Side chains and strand pairing in a minibinder for LppU

The binder covered a surface of the lipoprotein LppU, from Mycobacteroides saopaulense, made of an exposed strand edge with loops and a short helix alongside. The strand offered backbone hydrogen bonds and was lined with tyrosines and arginines. All structures and effects described here came from computational prediction, not measurement, and may not reflect real binding.

Target sequence, possibly one domain of the protein: MESELRQFEIAEDINPIGEDDAPIGGCVHMAGAPSNPSFRTVGCETPEANYRVIQRVNMPNECVPDADRRYYRNTQGNAFTACLDYAWNESTCISMAKPIPQKVLCTDTSALNRERPLEIRTNVTDVASCPSGGFRHPVRRFTVCTQTQK

Starting binder, 68 residues: VPYDLEAMSEAELKALLERLGEEMEEADDEDEFLELEGLAEEVIRHIPPNSTDFSYAPPPRNGRWRRR

Computed backbone of the complex, before any changes:
């Protein structure tokens, strides 16, 4: 599953600012408030990794339109935006809760709106064919089918 | 009523950005969301580059959990 997601990274027109903090193909843990969130590069196998960096641009509106999330940082005039997809893997769920979805055990009933990834469908741009819904990416043309945990 | 971003302080711009994020979270219409997003980006462009370090994770364009 994780290796299949790498084909949807965008290597064209990449902002060199932020390479150390948001390398394309790297994973991150993003948490806290939408204003000034924590954002930290982690190994993609790390349980807390909730996003993958799929593109790095200047302003958030330059991200591919179907990116799952965007993270803007300006450090003394050195600005970048990390364009992010959810870091899906088979062993964990993502709790789709505000302000920033977090990785959780799929059995953690204390977490809301837990989504388990079922499969990645290439060239599928809607969720109609997913058994239980999912997350569509109409520009990069793939859909992640998921199942909401009870 | 348009905002006069050039007349706003750094603190006012950051407060506006936070309010715009809340409005984006509640937008039901894609055109409304994109309009708010565009304004939020103009707000970011007016925040002085030499200010304290600044970061921001705007609401996702694809708010799928709202529709499940």
């Amino acid at each position: 599953m994780e290796s299949e997601l790498r084909q949807f990274e965008i290597a064209e027109d990449i902002n060199p600012i932020g390479e150390d903090d948001a390398p394309i193909g790297g994973c991150v843990h993003m948490a806290g408030a939408p204003s000034n969130p924590s954002f930290r590069t982690v190994g993609c196998e790390t349980p807390e990794a909730n996003y993958r960096v799929i593109q790095r641009v200047n302003m958030p509106n330059e991200c591919v339109p179907d990116a799952d999330r965007r993270y803007y940082r300006n450090t003394q005039g050195n600005a970048f935006t990390a364009c992010l997809d959810y870091a899906w893997n088979e062993s964990t769920c993502i709790s789709m809760a505000k302000p920033i979805p977090q990785k959780v055990l799929c059995t953690d009933t204390s977490a809301l709106n837990r989504e388990r990834p079922l499969e990645i469908r290439t060239n599928v741009t809607d969720v109609a064919s997913c058994p239980s819904g999912g997350f569509r990416h109409p520009v990069r043309r793939f859909t992640v089918c998921t199942q909401t945990q009870k | 009523v348009p905002y006069d971003l050039e007349a706003m302080s750094e603190a006012e711009l950051k407060a506006l950005l936070e309010r715009l994020g809340e409005e984006m979270e509640e937008a039901d219409d894609e055109d409304e969301f994109l309009e708010l997003e565009g304004l939020a980006e103009e707000v970011i462009r007016h925040i002085p580059p030499n200010s304290t370090d600044f970061s921001y994770a705007p609401p996702p364009r694809n708010g799928r959990w709202r529709r499940r």

In the starting model, binder residues 54 to 56 formed a short strand paired with target Y72 and N74. The binder's second helix lay against target M59, P60 and N61, and a tail rich in proline and arginine ran past target R69 and R70. Each design made one substitution in the incumbent, the best design so far.

The first design introduced E18K in the binder's first helix, where the glutamate had only grazed target S35. No effect on affinity was predicted, and the starting design remained the incumbent. The lysine packed against S35, while binder S55 lost its backbone hydrogen bond to target N36. This peripheral position seemed to tolerate either charge.

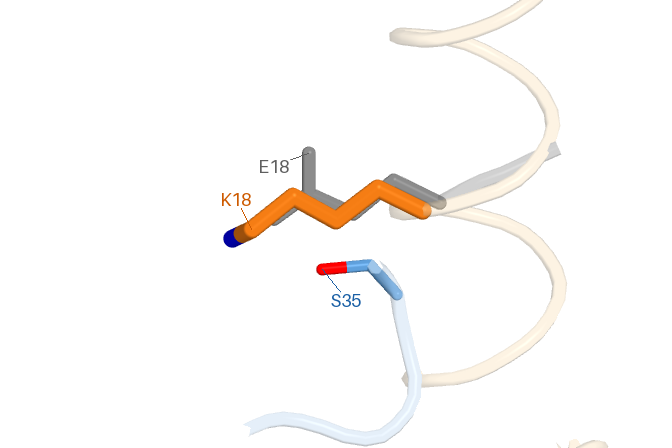
E18K beside target S35, with the old side chain in gray, the new one in orange and target residues in blue. Throughout, dashed lines are the polar contacts of just the one model drawn; a bond that most other predictions lack is treated as absent in the text.

Y56I altered the binder's strand, where the tyrosine had paired through its backbone with target Y72. The predicted verdict for binding was severe impairment. The binder shifted: I56 paired with target R70 and packed on target P60, and binder T52 replaced F54 as the partner of target N74. Isoleucine generally suits strands, but this one had apparently slipped by two residues, so the tyrosine may have helped to set its register.

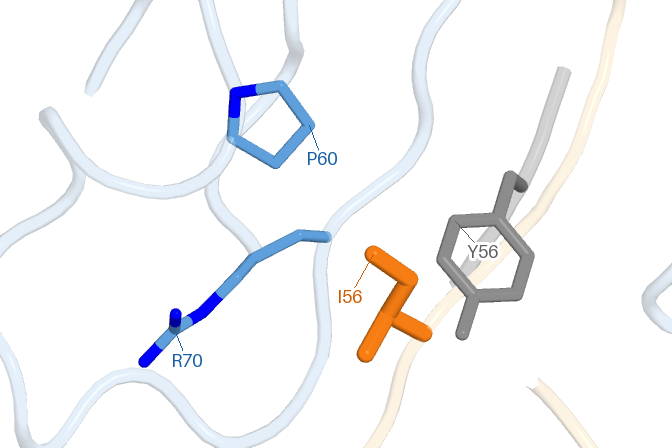
Y56I with target P60 and R70, the old binder laid onto the new pose.

W65R replaced a tryptophan in the tail that had rested on target M96. It appeared beneficial to predicted binding and gave a new incumbent. R65 packed on target V127 and R136 and formed a backbone hydrogen bond with G134. Its neighbor, binder R64, gained a salt bridge with target E115 and a hydrogen bond to the backbone of S132. Settling the tail on this patch probably outweighed the cost of placing R65 near the like charge of R136.

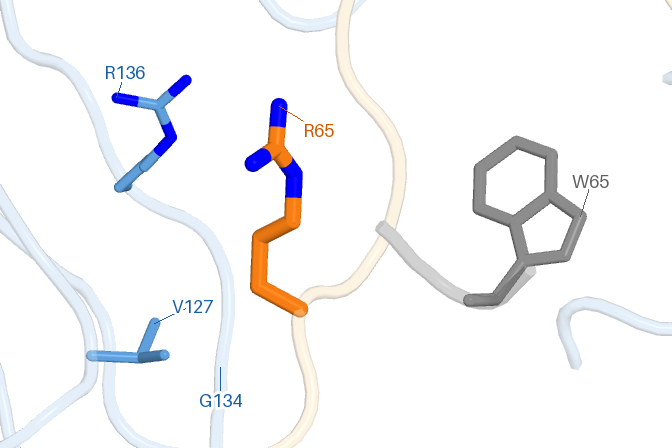
W65R with target V127, G134 and R136, the old binder laid onto the new pose.

P60E changed a proline in the binder's tail that had packed on target R69. The expected effect on affinity was detrimental, and the substitution was dropped. The glutamate still packed on R69 and added a hydrogen bond to target Y86, but binder E41 lost a hydrogen bond to target N61 and binder R67 left target P131. Proline restricts the backbone, and that stiffness may have been worth more than a new polar contact.

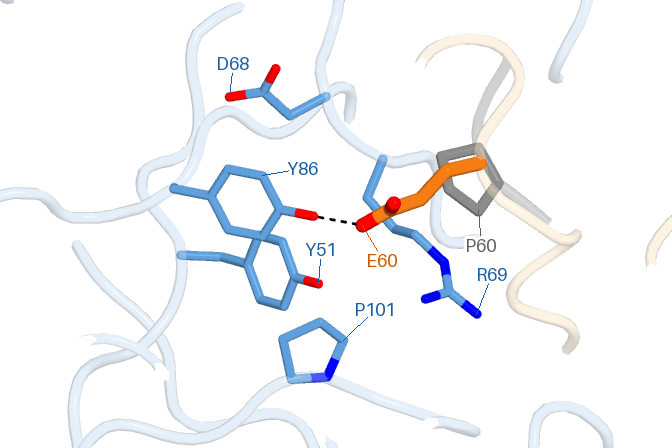
P60E among target Y51, D68, R69, Y86 and P101.

R61E reversed the charge of a binder arginine that had packed on target R70, positive against positive. With this substitution, the model's verdict for binding was impairment. E61 found no lasting partner, and binder R64 lost its hold on target E115 and S132, although binder R66 took up a salt bridge with E115. The long arginine had probably helped position the tail. A nearby like charge was not, on its own, a reliable sign of a poor contact.

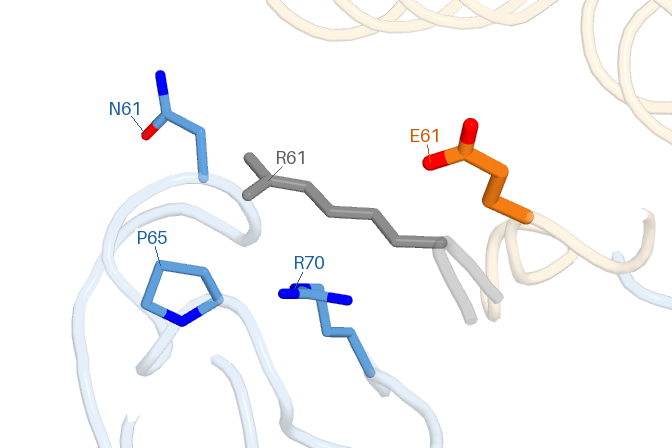
R61E near target N61, P65 and R70.

S51N lay in the loop leading into the binder's strand, where the serine had just brushed target Q76. It appeared detrimental to predicted binding. The asparagine made only glancing contact with target N74, T75 and Q76, and the binder moved. Its first helix gained salt bridges with target R69 and K98, but F54 and S55 lost their backbone bonds to target N74 and N36. The loop's shape probably mattered for aligning the strand.

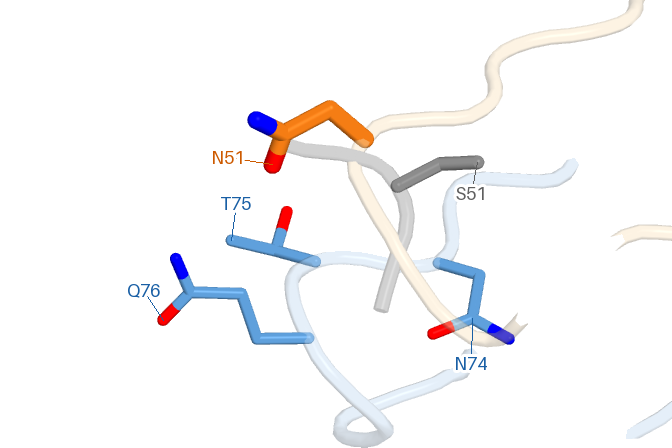
S51N with target N74, T75 and Q76, the old binder laid onto the new pose.

E41F was made in the binder's second helix. The glutamate had packed on target M59, P60 and N61 and hydrogen bonded to both the backbone and side chain of N61. The predicted effect on affinity was beneficial, and this design became the incumbent, keeping R65. The phenylalanine gave up the hydrogen bonds and packed on target P60 and N61. An aromatic face suits a proline ring, and it likely covered this spot without the cost of stripping water from a carboxylate.

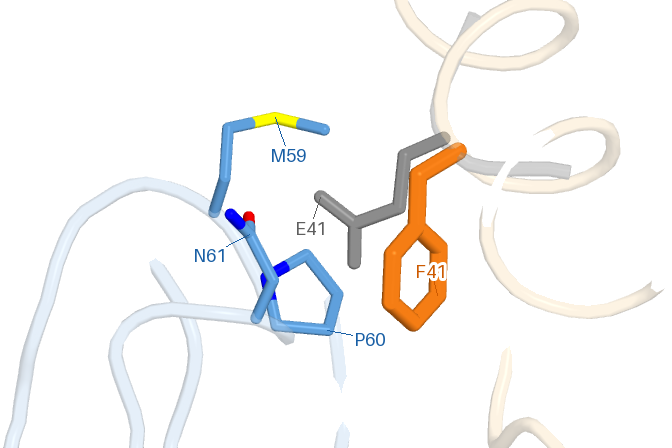
E41F against target M59, P60 and N61.

P60E was then tested with F41 in place, the binder's proline still lying on target R69. The computed verdict for binding was impairment. As before, the glutamate packed on R69 and hydrogen bonded to target Y86. This time binder D53 and S55 lost hydrogen bonds to target T75 and N36, although S55 gained one through its backbone. The losses differed between the two backgrounds, which pointed to the missing proline as the common cause.

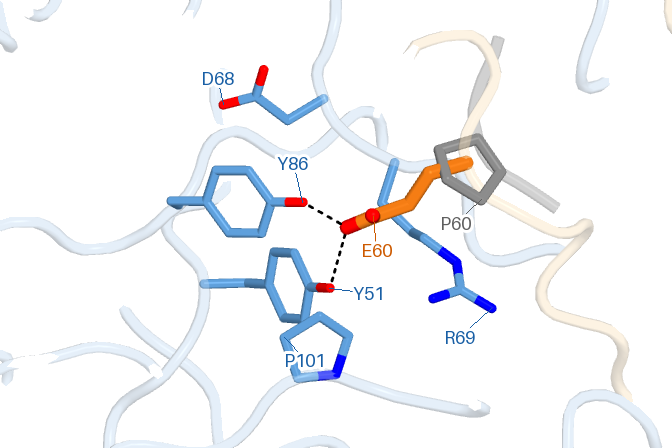
P60E in the F41 background, with target Y51, D68, R69, Y86 and P101.

E26A removed a charge from the binder's first helix, at a position with no persistent target contact. It appeared inconsequential for predicted binding, and the incumbent stood. The alanine made no lasting contact either. Both residues are comfortable in helices, so there was presumably little to gain or lose.

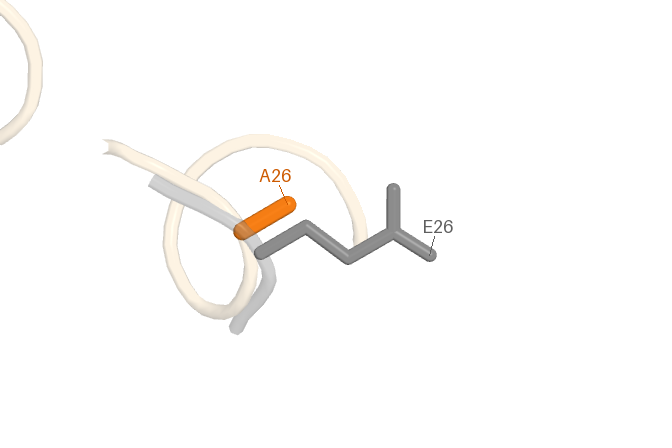
E26A, with no target residue close enough to be drawn.

P49N changed the loop after the binder's second helix, where the proline had packed on target Q76 and G77. The expected effect on affinity was strongly detrimental. The asparagine hydrogen bonded to target N74 and still touched G77, but the binder shifted. Binder I44 and R45 came off target M59, and binder T52 paired with N74, as it had with Y56I. The proline had probably held the loop in a shape that let helix and strand sit on the target together.

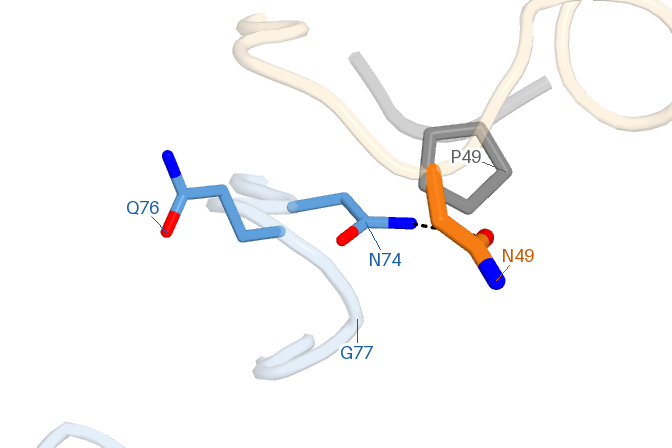
P49N beside target N74, Q76 and G77.

D53Q came just before the binder's strand, where the aspartate had packed on and hydrogen bonded to target T75. Once it was introduced, the modelled verdict for binding was impairment. The glutamine reached a different site, hydrogen bonding to target N36, Y71 and the backbone of P37. In the shifted pose, binder I44 and R45 left target M59, and binder F54 left target Y72. The new polar contacts seemed a poor exchange for that hydrophobic packing.

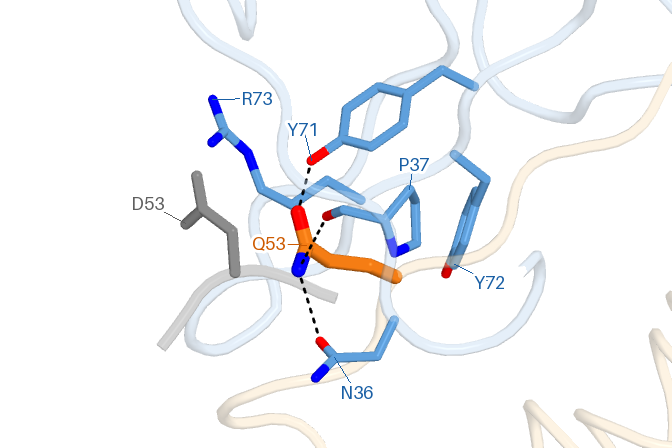
D53Q with target N36, P37, Y71, Y72 and R73, the old binder laid onto the new pose.

R65K revisited the tail arginine that packed on target V127 and R136 and bonded through its backbone to G134. It appeared to leave predicted binding about the same, so R65 was retained. The lysine reproduced these contacts, including the closeness to the charge of R136. A long, flexible side chain and a well placed backbone seemed sufficient, with no special need for the guanidinium group.

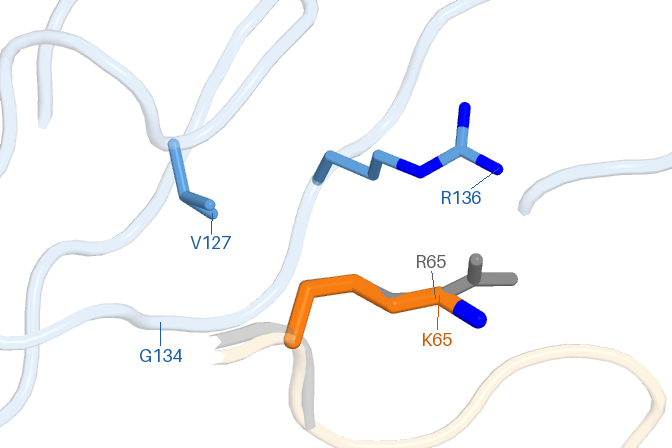
R65K with target V127, G134 and R136.

I44V shortened a side chain in the binder's second helix that had packed on target M59 and Y72. The predicted effect on affinity was very detrimental. The valine kept Y72 but no longer reached M59, and binder S55 lost a hydrogen bond to target N36. Although only one carbon was removed, it probably completed a snug hydrophobic contact between the binder's helix and the target.

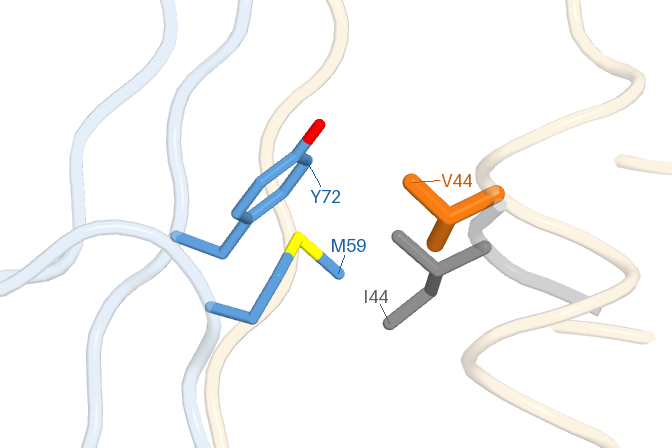
I44V against target M59 and Y72.

N50D put a negative charge in the binder loop before the strand, where the asparagine had scarcely met target Q76. The verdict expected for binding was a large impairment. The aspartate only skimmed target T75 and Q76, yet the binder shifted, with T52 pairing with target N74, I44 and R45 leaving target M59, and D53 losing its bond to target T75. Direct contacts at position 50 did not explain this; a change in the loop's preferred shape was one possibility.

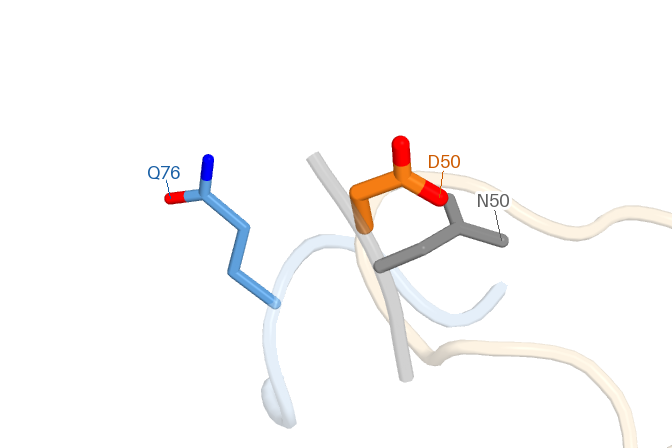
N50D near target Q76.

S55E was made in the binder's strand. The serine had hydrogen bonded to target N36 through both backbone and side chain, and had packed on Y71 and R73. The substitution appeared beneficial to predicted binding and joined F41 and R65 in the incumbent. The glutamate gave up N36, packed on target P37, Y71 and R73, and hydrogen bonded to Y71. The binder's first helix gained contacts with target P34, S35 and K98, while a few others lapsed, including binder R45 on target M59. The longer side chain probably filled this site better, and the positive charge of R73 may have helped, though no salt bridge was seen.

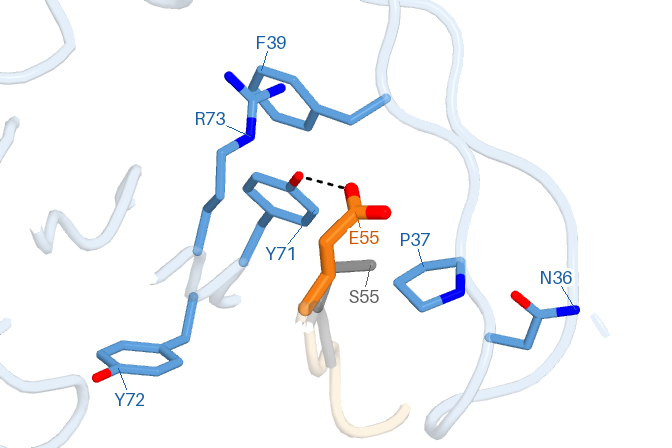
S55E among target N36, P37, F39, Y71, Y72 and R73.

P60E was tried with E55 present, in an incumbent whose proline now packed on target R69, Y86 and P101. The computed effect on affinity was strongly detrimental. The glutamate hydrogen bonded to target Y51 and Y86 but lost P101. Next to it, binder R61 and N62 lost their hydrogen bonds to target D68, and R61 came off target R70. The proline was now more fully seated, which may explain why replacing it cost more than before.

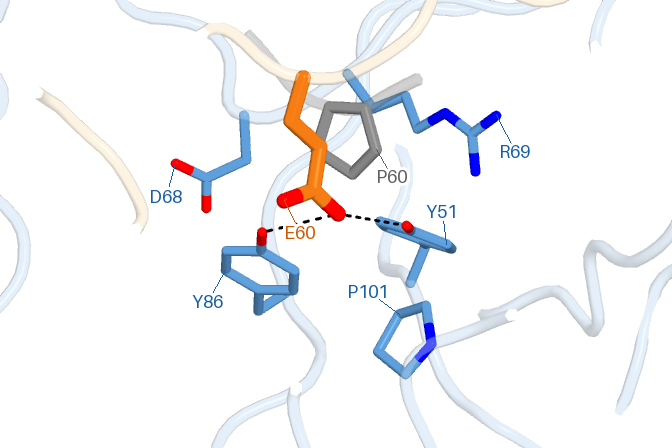
P60E in the E55 background, with target Y51, D68, R69, Y86 and P101.

The best design overall combined E41F/S55E/W65R. It was predicted to bind far better than the start, and its interface was modelled with confidence.

Final binder sequence: VPYDLEAMSEAELKALLERLGEEMEEADDEDEFLELEGLAFEVIRHIPPNSTDFEYAPPPRNGRRRRR

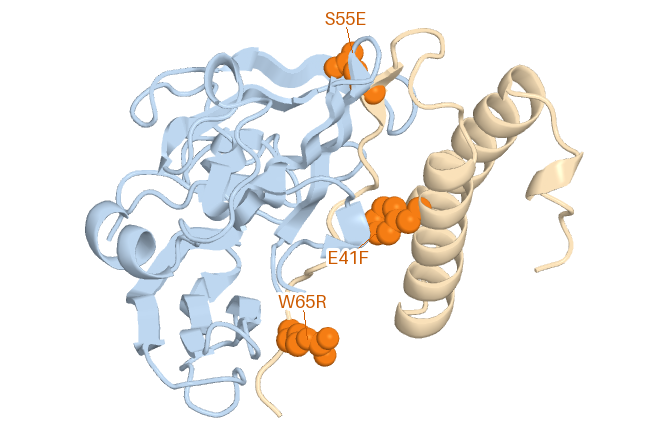
The whole final complex, with the target in pale blue, the binder in pale orange and the side chains that differ from the start as orange spheres.

Taken together, the predictions favored a binder strand held in register, with F54 paired to target N74 and Y56 to target Y72, and a glutamate at 55 lying across target P37, Y71 and R73. On the second helix they favored hydrophobic side chains: phenylalanine at 41 against target P60 and N61, and isoleucine at 44, long enough to span target M59 and Y72. In the tail they favored proline at 60 on target R69, Y86 and P101, arginine at 61 beside target R70, and arginine or lysine at 65, with R64 reaching target E115. Binder positions 18 and 26 tolerated the substitutions tried.

The models argued against shortening I44, putting isoleucine at 56, or placing glutamate at 60 or 61. They also favored leaving P49, N50, S51 and D53 alone, since every substitution tried in that loop moved the binder and weakened predicted binding, even where the original residue hardly touched the target.